Side-chain substitutions in a minibinder against a DUF1499 domain-containing protein

The target is a protein containing the DUF1499 domain, and the binder is a helical miniprotein of 63 residues.

Target sequence: MKRWFLMLVVTGAMLTQARAEGVLMPACPDSPNCVSSLAPEEDSHYVAPLNVPADMSETEMWMRLRTAIEETGGVITAQDSMRLDATYTTRFLRFVDDVTVIWNPVNRTLDIRSASRTGYYDFGANRRRVEAIRKAFLKPRGKPV

Starting binder sequence: PNILERMAIELLEFMKKKGNASKAEIERVEEMAKFLEENEEDADPEMREEIKRLYFNMKVAHQ

The predicted pose of the binder on its target:
């Protein structure tokens, strides 16, 4: 009996959640036009996740995230209880960058990936977008009661 | 011609030669090249970023 397999069985809820995150949020390709909070912190693709305040409800969390995405020029294309997808389309040449956000209730983080559909260089566009979303998400708005 | 206009012109030559760009994509770059010929100092920052992004991505893919 292997210690590794026993730990995986004992922590089935955490393993299931990590496995679901991997299925729902693919790794960045080698190109620099992708950032992900699931990349190792030392990786050039790394961007910090969005930290969700301990007293923020999931309803407020999703409302704030939707607002942040829309205020920064994104269009939400899909959402469920664990995931939100959005697109950002550039004004002149119509490049599309994809944003994926996954709720991690164990860590109280929104894991986020922003990636260009085409090309190699984005000149920091995807990283700047994540930071703009973070800023808008954390902006003081008052709390629902 | 200015640097952004030269980038747009070089892009057009490549897009037409390679034949994998849509008509709409070519038309958008043609309009930008015409605008830059007369108005580089007034170019929208988003237009500048998008031309640079396309130009250098072309260079990586085909140089």
């Amino acid at each position: 009996m292997k210690r590794w397999f026993l730990m995986l069985v004992v922590t089935g809820a955490m393993l299931t959640q990590a496995r679901a995150e991997g299925v729902l949020m693919p790794a960045c390709p080698d190109s620099p036009n992708c950032v992900s909070s699931l990349a190792p912190e030392e990786d050039s693709h790394y961007v910090a996740p969005l930290n969700v305040p301990a007293d923020m409800s999931e309803t407020e969390m999703w409302m704030r995230l939707r607002t942040a995405i829309e205020e920064t020029g994104g269009v939400i294309t899909a959402q469920d209880s664990m995931r939100l997808d959005a697109t950002y389309t550039t004004r002149f040449l119509r490049f599309v960058d994809d944003v994926t956000v996954i709720w991690n209730p164990v860590n109280r983080t929104l894991d986020i990936r922003s990636a260009s559909r085409t090309g190699y260089y984005d000149f920091g566009a995807n990283r700047r977008r994540v930071e703009a979303i973070r800023k808008a998400f954390l902006k003081p708005r008052g709390k629902p009661v | 011609p200015n640097i952004l206009e030269r980038m747009a012109i070089e892009l057009l030559e490549f897009m037409k030669k390679k034949g994998n760009a849509s008509k709409a994509e070519i038309e958008r770059v043609e309009e930008m090249a015409k605008f830059l010929e007369e108005n580089e100092e007034d170019a929208d920052p988003e237009m500048r970023e998008e031309i640079k992004r396309l130009y250098f991505n072309m260079k990586v893919a085909h140089q």

The site on the target has two aromatic-rich stretches, one running from Thr90 through Phe92 and Leu93 to Phe95, the other a loop from Gly119 to Phe123. Charged and polar residues, including Arg91, Asp97, Ser116 and Arg128, lie among and around them. The binder meets this surface mainly with its third helix. Every substitution is in the binder, and each design is made from, and compared with, the best so far, called the current lead. All structures and changes in binding reported here are computed, and none is measured.

1. In simulations of the complex, the variant with Glu50 to Asp and Arg53 to Met is predicted to bind far less favorably than the current lead, the starting design. It has no reliable pose. Glu50 normally hydrogen-bonds to the target's Thr90 and the backbone of Arg91, Phe92 and Leu93, while Arg53 forms a salt bridge with target Asp97. Aspartate may fall short and methionine lacks the charge, but their effects cannot be separated.

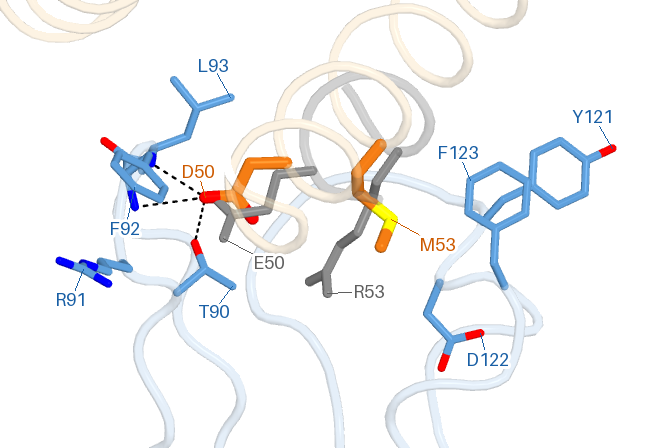
Glu50 to Asp and Arg53 to Met near target Thr90 to Leu93 and Tyr121 to Phe123, with old side chains gray, new ones orange and target residues blue. Only one of the repeated predictions is pictured each time, with dashes for its possible hydrogen bonds; a bond that most other predictions lack is treated as absent in the text.

2. The binder is altered by Arg53 to His and Val60 to Leu, and its predicted grip is loosened. The placement becomes uncertain. Histidine probably cannot reproduce the long reach of Arg53 to target Asp97 and Ser116, although enlarging Val60, which rests against target Tyr120 and Tyr121, may also contribute.

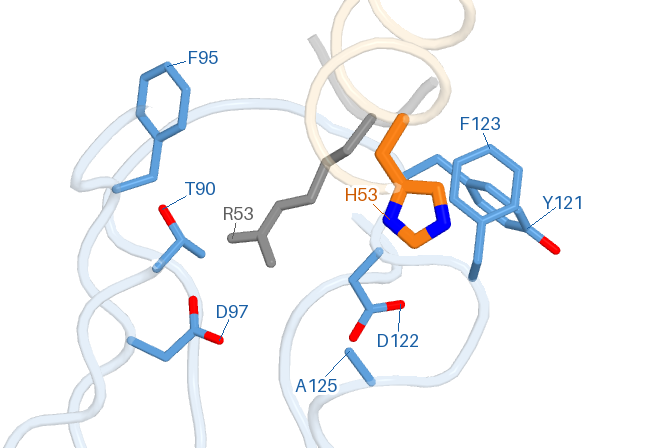
Arg53 to His, with target Phe95, Asp97, Asp122 and Phe123.

3. As far as predicted binding goes, Lys52 to Leu is neutral. Both side chains lie against target Phe123, suggesting that this contact needs only a stretch of hydrocarbon. Elsewhere, binder Glu50 loses its contact with target Phe95 at no evident cost. The substitution is not retained.

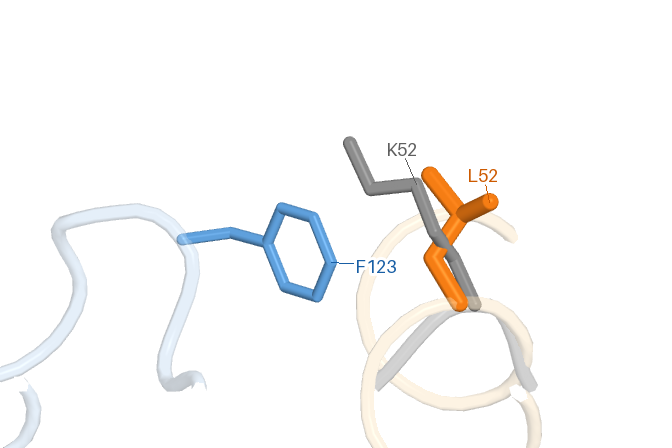
Lys52 to Leu beside target Phe123.

4. Given Asn57 to Glu, the model expects diminished binding. Asn57 sits against the target's loop at Gly119 and hydrogen-bonds to the backbone of Tyr120 and Tyr121. The variant cannot be placed with confidence, plausibly because glutamate is longer, charged and unable to donate a hydrogen bond as the amide can.

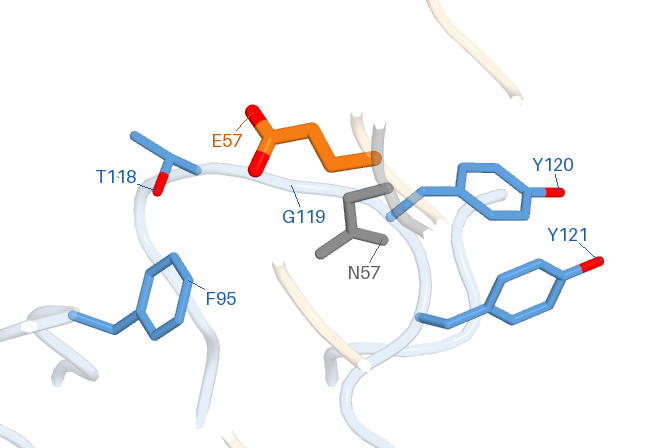
Asn57 to Glu, with target Gly119, Tyr120 and Tyr121.

5. The Arg53 to Asn variant is predicted to bind less favorably than the current lead. No dependable pose emerges. Besides bonding to target Asp97 and Ser116, arginine lies along Phe95, Asp122 and Phe123. A short, neutral amide presumably offers neither the charge nor the length for these interactions.

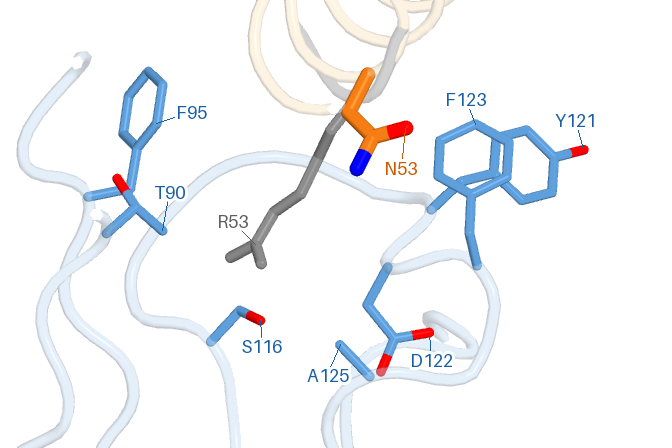
Arg53 to Asn, with target Phe95, Ser116, Asp122 and Phe123.

6. With Ile26 to Leu and Lys52 to Leu, the computed grip stays about as it was. Position 26, in the second helix, has no lasting contact with the target in either form, and Leu52 again takes over the contact with target Phe123. Neither substitution is carried forward from this design.

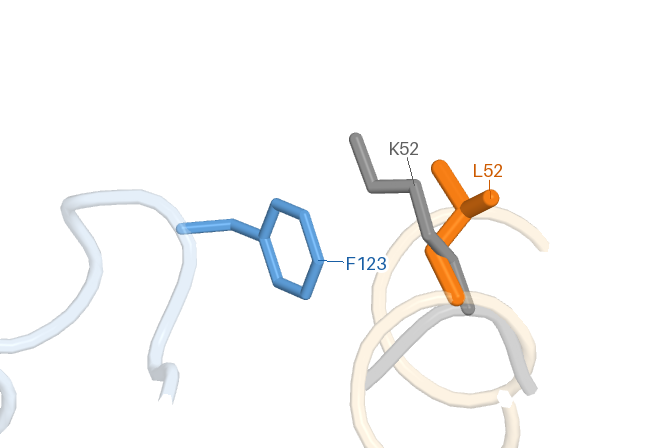
Lys52 to Leu, with target Phe123.

7. For predicted binding, the combination of Arg28 to Gln and Leu54 to Ile is detrimental. In the current lead, Arg28 reaches from the second helix to target Leu93 and Arg94, and Leu54 meets Leu93 and Phe95. The variant's pose is unreliable, and either the shorter glutamine or the differently branched isoleucine could disturb the packing around Leu93.

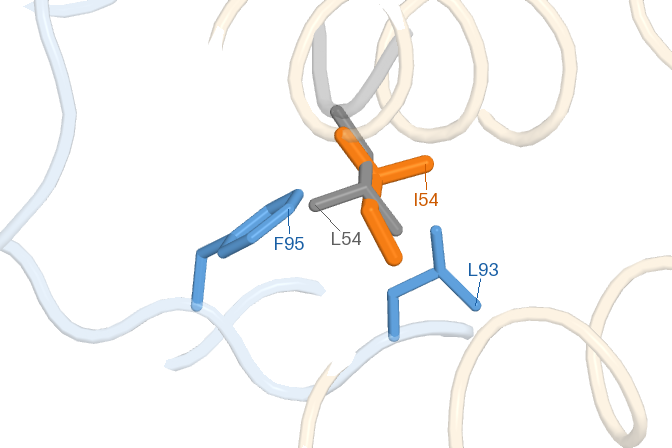
Leu54 to Ile, with target Leu93 and Phe95.

8. Given Glu46 to Pro, weaker binding is expected. Glu46, early in the third helix, forms a salt bridge with target Arg91 and touches Phe92. Proline removes the charge and constrains the backbone, which might shift the start of the helix, but the pose is too uncertain to show this.

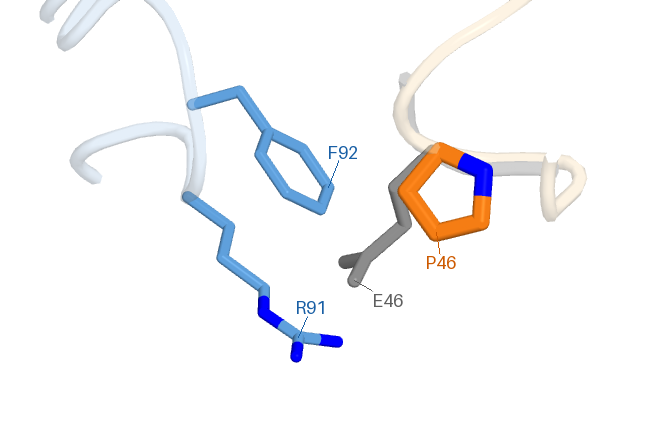
Glu46 to Pro laid onto the earlier design's pose, with target Arg91 and Phe92.

9. The Arg53 to Phe variant is computed to bind less favorably than the current lead. A ring might seem suited to lie between target Phe95 and Phe123, yet no convincing pose results. Like asparagine, phenylalanine cannot form the salt bridge to Asp97, which suggests that packing alone is insufficient here.

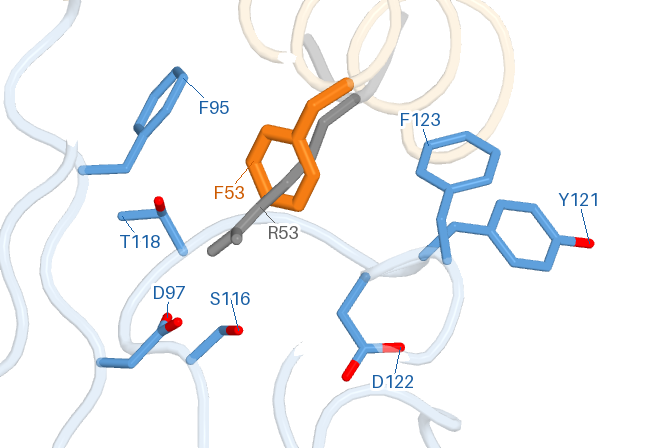
Arg53 to Phe, with target Phe95, Asp97, Ser116 and Phe123.

10. The binder is altered by Met47 to Val and Leu54 to Val, and its modelled grip is essentially unchanged. Val47 still meets target Phe92, while Val54 keeps Phe95 but gives up Leu93. Binder Asp44 loses its salt bridge to Arg91, and both it and Glu46 lose touch with Phe92. These contacts appear dispensable, but the current lead stays.

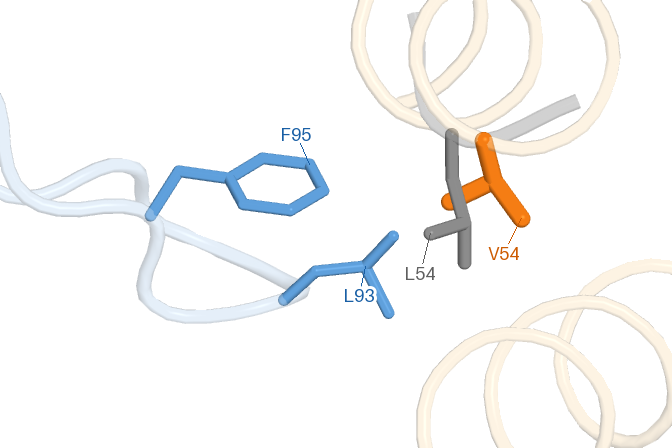
Leu54 to Val, with target Leu93 and Phe95.

11. As far as predicted binding goes, Glu50 to Tyr is strongly detrimental. The carboxylate of Glu50 is well suited to accept hydrogen bonds from the target's backbone at Arg91 to Leu93. A bulky ring with a single hydroxyl is unlikely to fit the same niche, and the variant has no trustworthy pose.

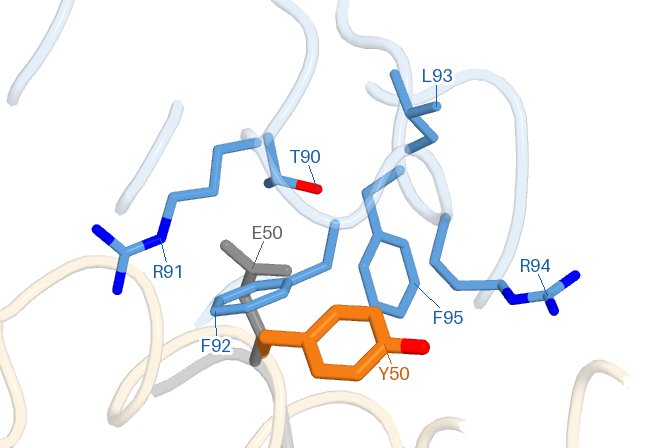
Glu50 to Tyr, with target residues Thr90 to Phe95.

12. Given Arg53 to His and Asn57 to Leu, the model expects greatly diminished binding. It finds no secure placement. Histidine probably forfeits the salt bridge to target Asp97, and leucine's side chain cannot hydrogen-bond to the backbone of Tyr120 and Tyr121. The loss exceeds that in design 2, which also carries His53, hinting that Leu57 adds a cost of its own.

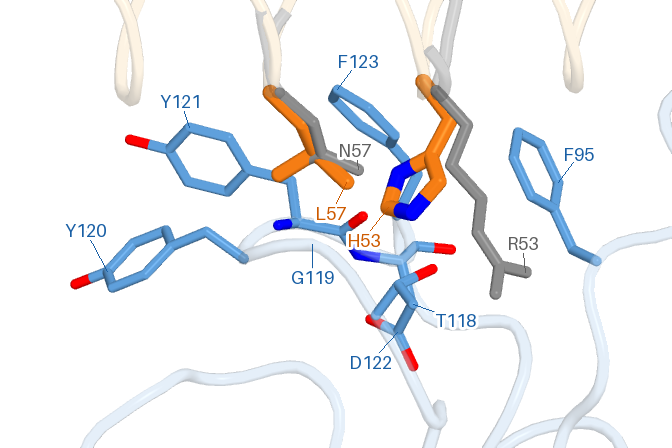
Arg53 to His and Asn57 to Leu laid onto the earlier design's pose, with target Phe95 and Gly119 to Phe123.

13. In simulations, the Glu50 to Ala variant is predicted to bind far less favorably than the current lead. Its pose is again uncertain. Alanine suits a helix and is too small to crowd the target, so the likely cause is the loss of the hydrogen bonds to target Thr90 and the adjoining backbone. The same loss could account for the tyrosine result.

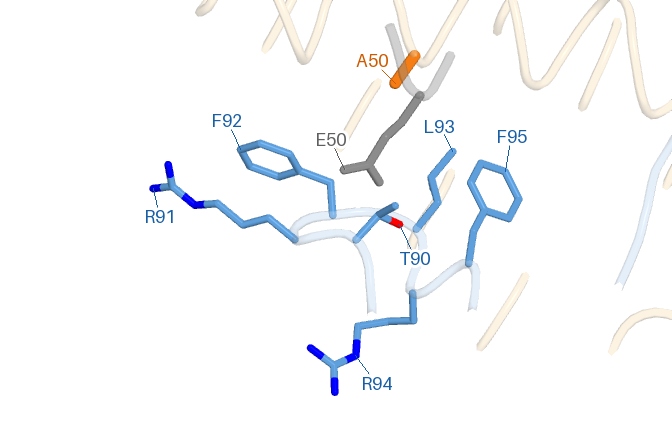
Glu50 to Ala laid onto the earlier design's pose, with target residues Thr90 to Phe95.

14. With Glu46 to Asp and Glu49 to Gly, the predicted grip is kept much as it was. Asp46 still touches target Phe92 but no longer pairs with Arg91, and Gly49 gives up the salt bridge to Arg128. These ion pairs seem to add little, so the cost of proline at position 46 probably goes beyond lost charge. The current lead is unchanged.

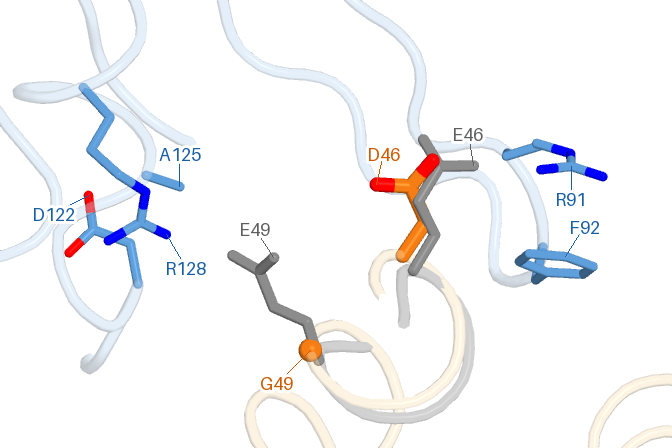
Glu46 to Asp and Glu49 to Gly, with target Arg91, Phe92 and Arg128.

15. For predicted binding, Leu11 to Ala is strongly beneficial. Position 11 lies in the first helix and makes no persistent contact with the target before or after, so the contacts do not explain the gain. A smaller side chain may let the binder's helices settle differently, though this is conjecture. The design becomes the current lead.

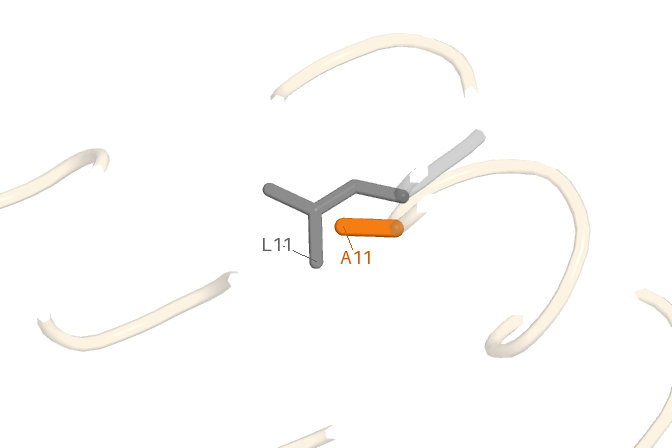
Leu11 to Ala, with no target residue close enough to be drawn.

16. Given Met7 to Leu, the model expects diminished binding relative to the Ala11 design. This position is also in the first helix, where neither side chain stays in touch with the target. Any effect is presumably indirect, perhaps through the binder's own packing, and Met7 is kept.

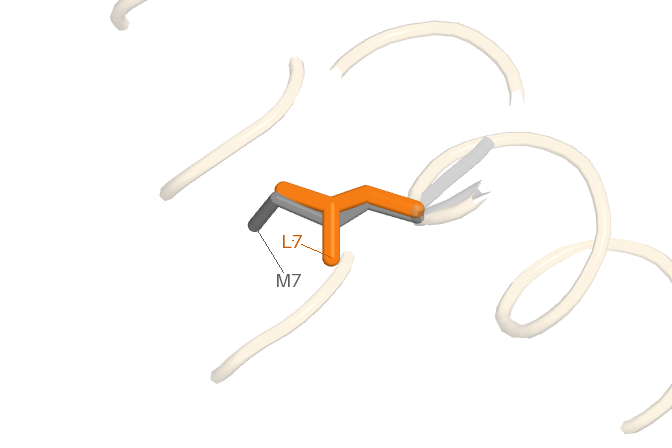
Met7 to Leu, with no target residue within drawing range.

17. The variant with Met32 to Leu and Lys52 to Leu is predicted to bind more favorably than the current lead. Met32, in the second helix, touches target Phe92 and Leu93, whereas Leu32 touches only Leu93. Leu52 preserves the contact with Phe123. Its earlier neutrality points toward Leu32 as the source of the gain, but neither is tested alone alongside Ala11. Both pass into the new current lead.

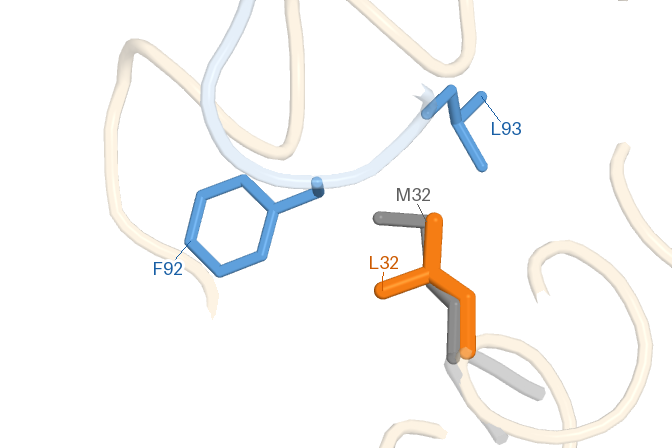
Met32 to Leu, with target Phe92 and Leu93.

18. The binder is altered by Leu32 to Phe, and its predicted grip is loosened. The ring keeps target Leu93 and regains Phe92, but binder Glu46 loses contact with Phe92 and binder Leu54 with Phe95. The added bulk may be gaining a local contact at the expense of the third helix's fit. Leu32 is kept.

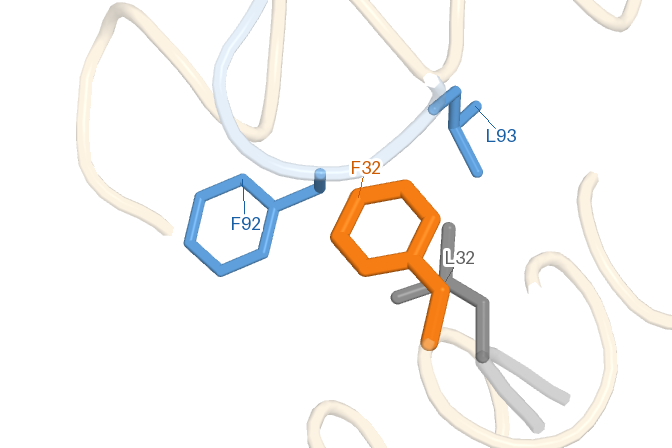
Leu32 to Phe, with target Phe92 and Leu93.

19. As far as predicted binding goes, Glu49 to Leu is neutral. In the current lead, Glu49 lies against target Phe123 and forms a salt bridge with Arg128, while leucine only grazes them. As in design 14, the salt bridge seems expendable, and the substitution is not adopted.

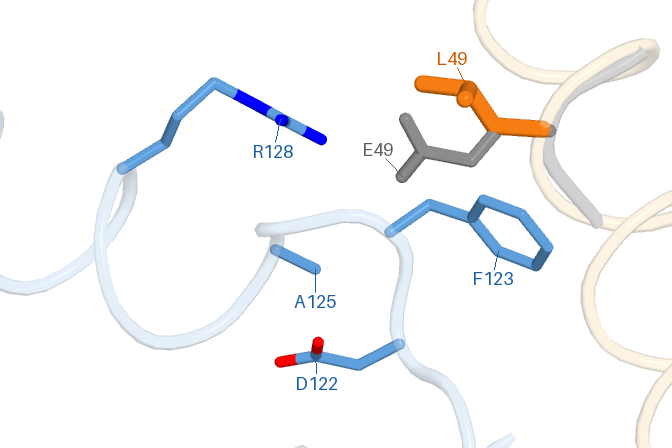
Glu49 to Leu, with target Phe123 and Arg128.

The best design overall is design 17, which carries Leu11 to Ala, Met32 to Leu and Lys52 to Leu. It is predicted to bind far more favorably than the starting design, and its interface is modelled with confidence.

Final binder sequence: PNILERMAIEALEFMKKKGNASKAEIERVEELAKFLEENEEDADPEMREEILRLYFNMKVAHQ

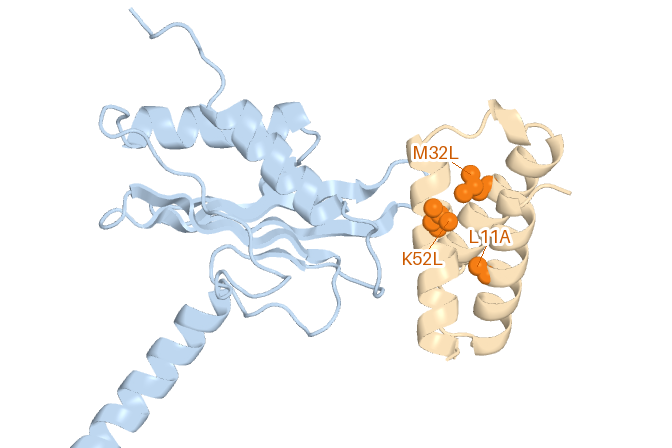
The whole final complex, with the target pale blue, the binder pale orange and the side chains that differ from the start as orange spheres.

Against this target, the predictions favor a helix that places precise polar groups within an aromatic surface. Binder Glu50 appears the most critical, with a carboxylate that reaches target Thr90 and the backbone of Arg91 to Leu93. Arg53 supplies a long, positive side chain for Asp97 and Ser116, and Asn57 a compact amide for the backbone of Tyr120 and Tyr121. Every design that replaces any of these is predicted to bind less well.

Around them, the predictions favor moderately sized nonpolar side chains: leucine at binder position 32 against target Leu93, methionine or valine at 47 against Phe92, leucine or valine at 54 against Phe95, and leucine at 52 against Phe123, where lysine also serves. Binder Phe56 and Val60 cover the target's Tyr120 to Phe123 loop, though their individual contributions, like that of Arg28, are not established. The salt bridges to target Arg91 and Arg128 appear optional. Away from the interface, the models prefer alanine at binder position 11 and methionine at 7. They disfavor phenylalanine at 32, proline at 46 and, above all, exchanging the polar side chains at 50, 53 and 57 for ones that cannot make the same bonds.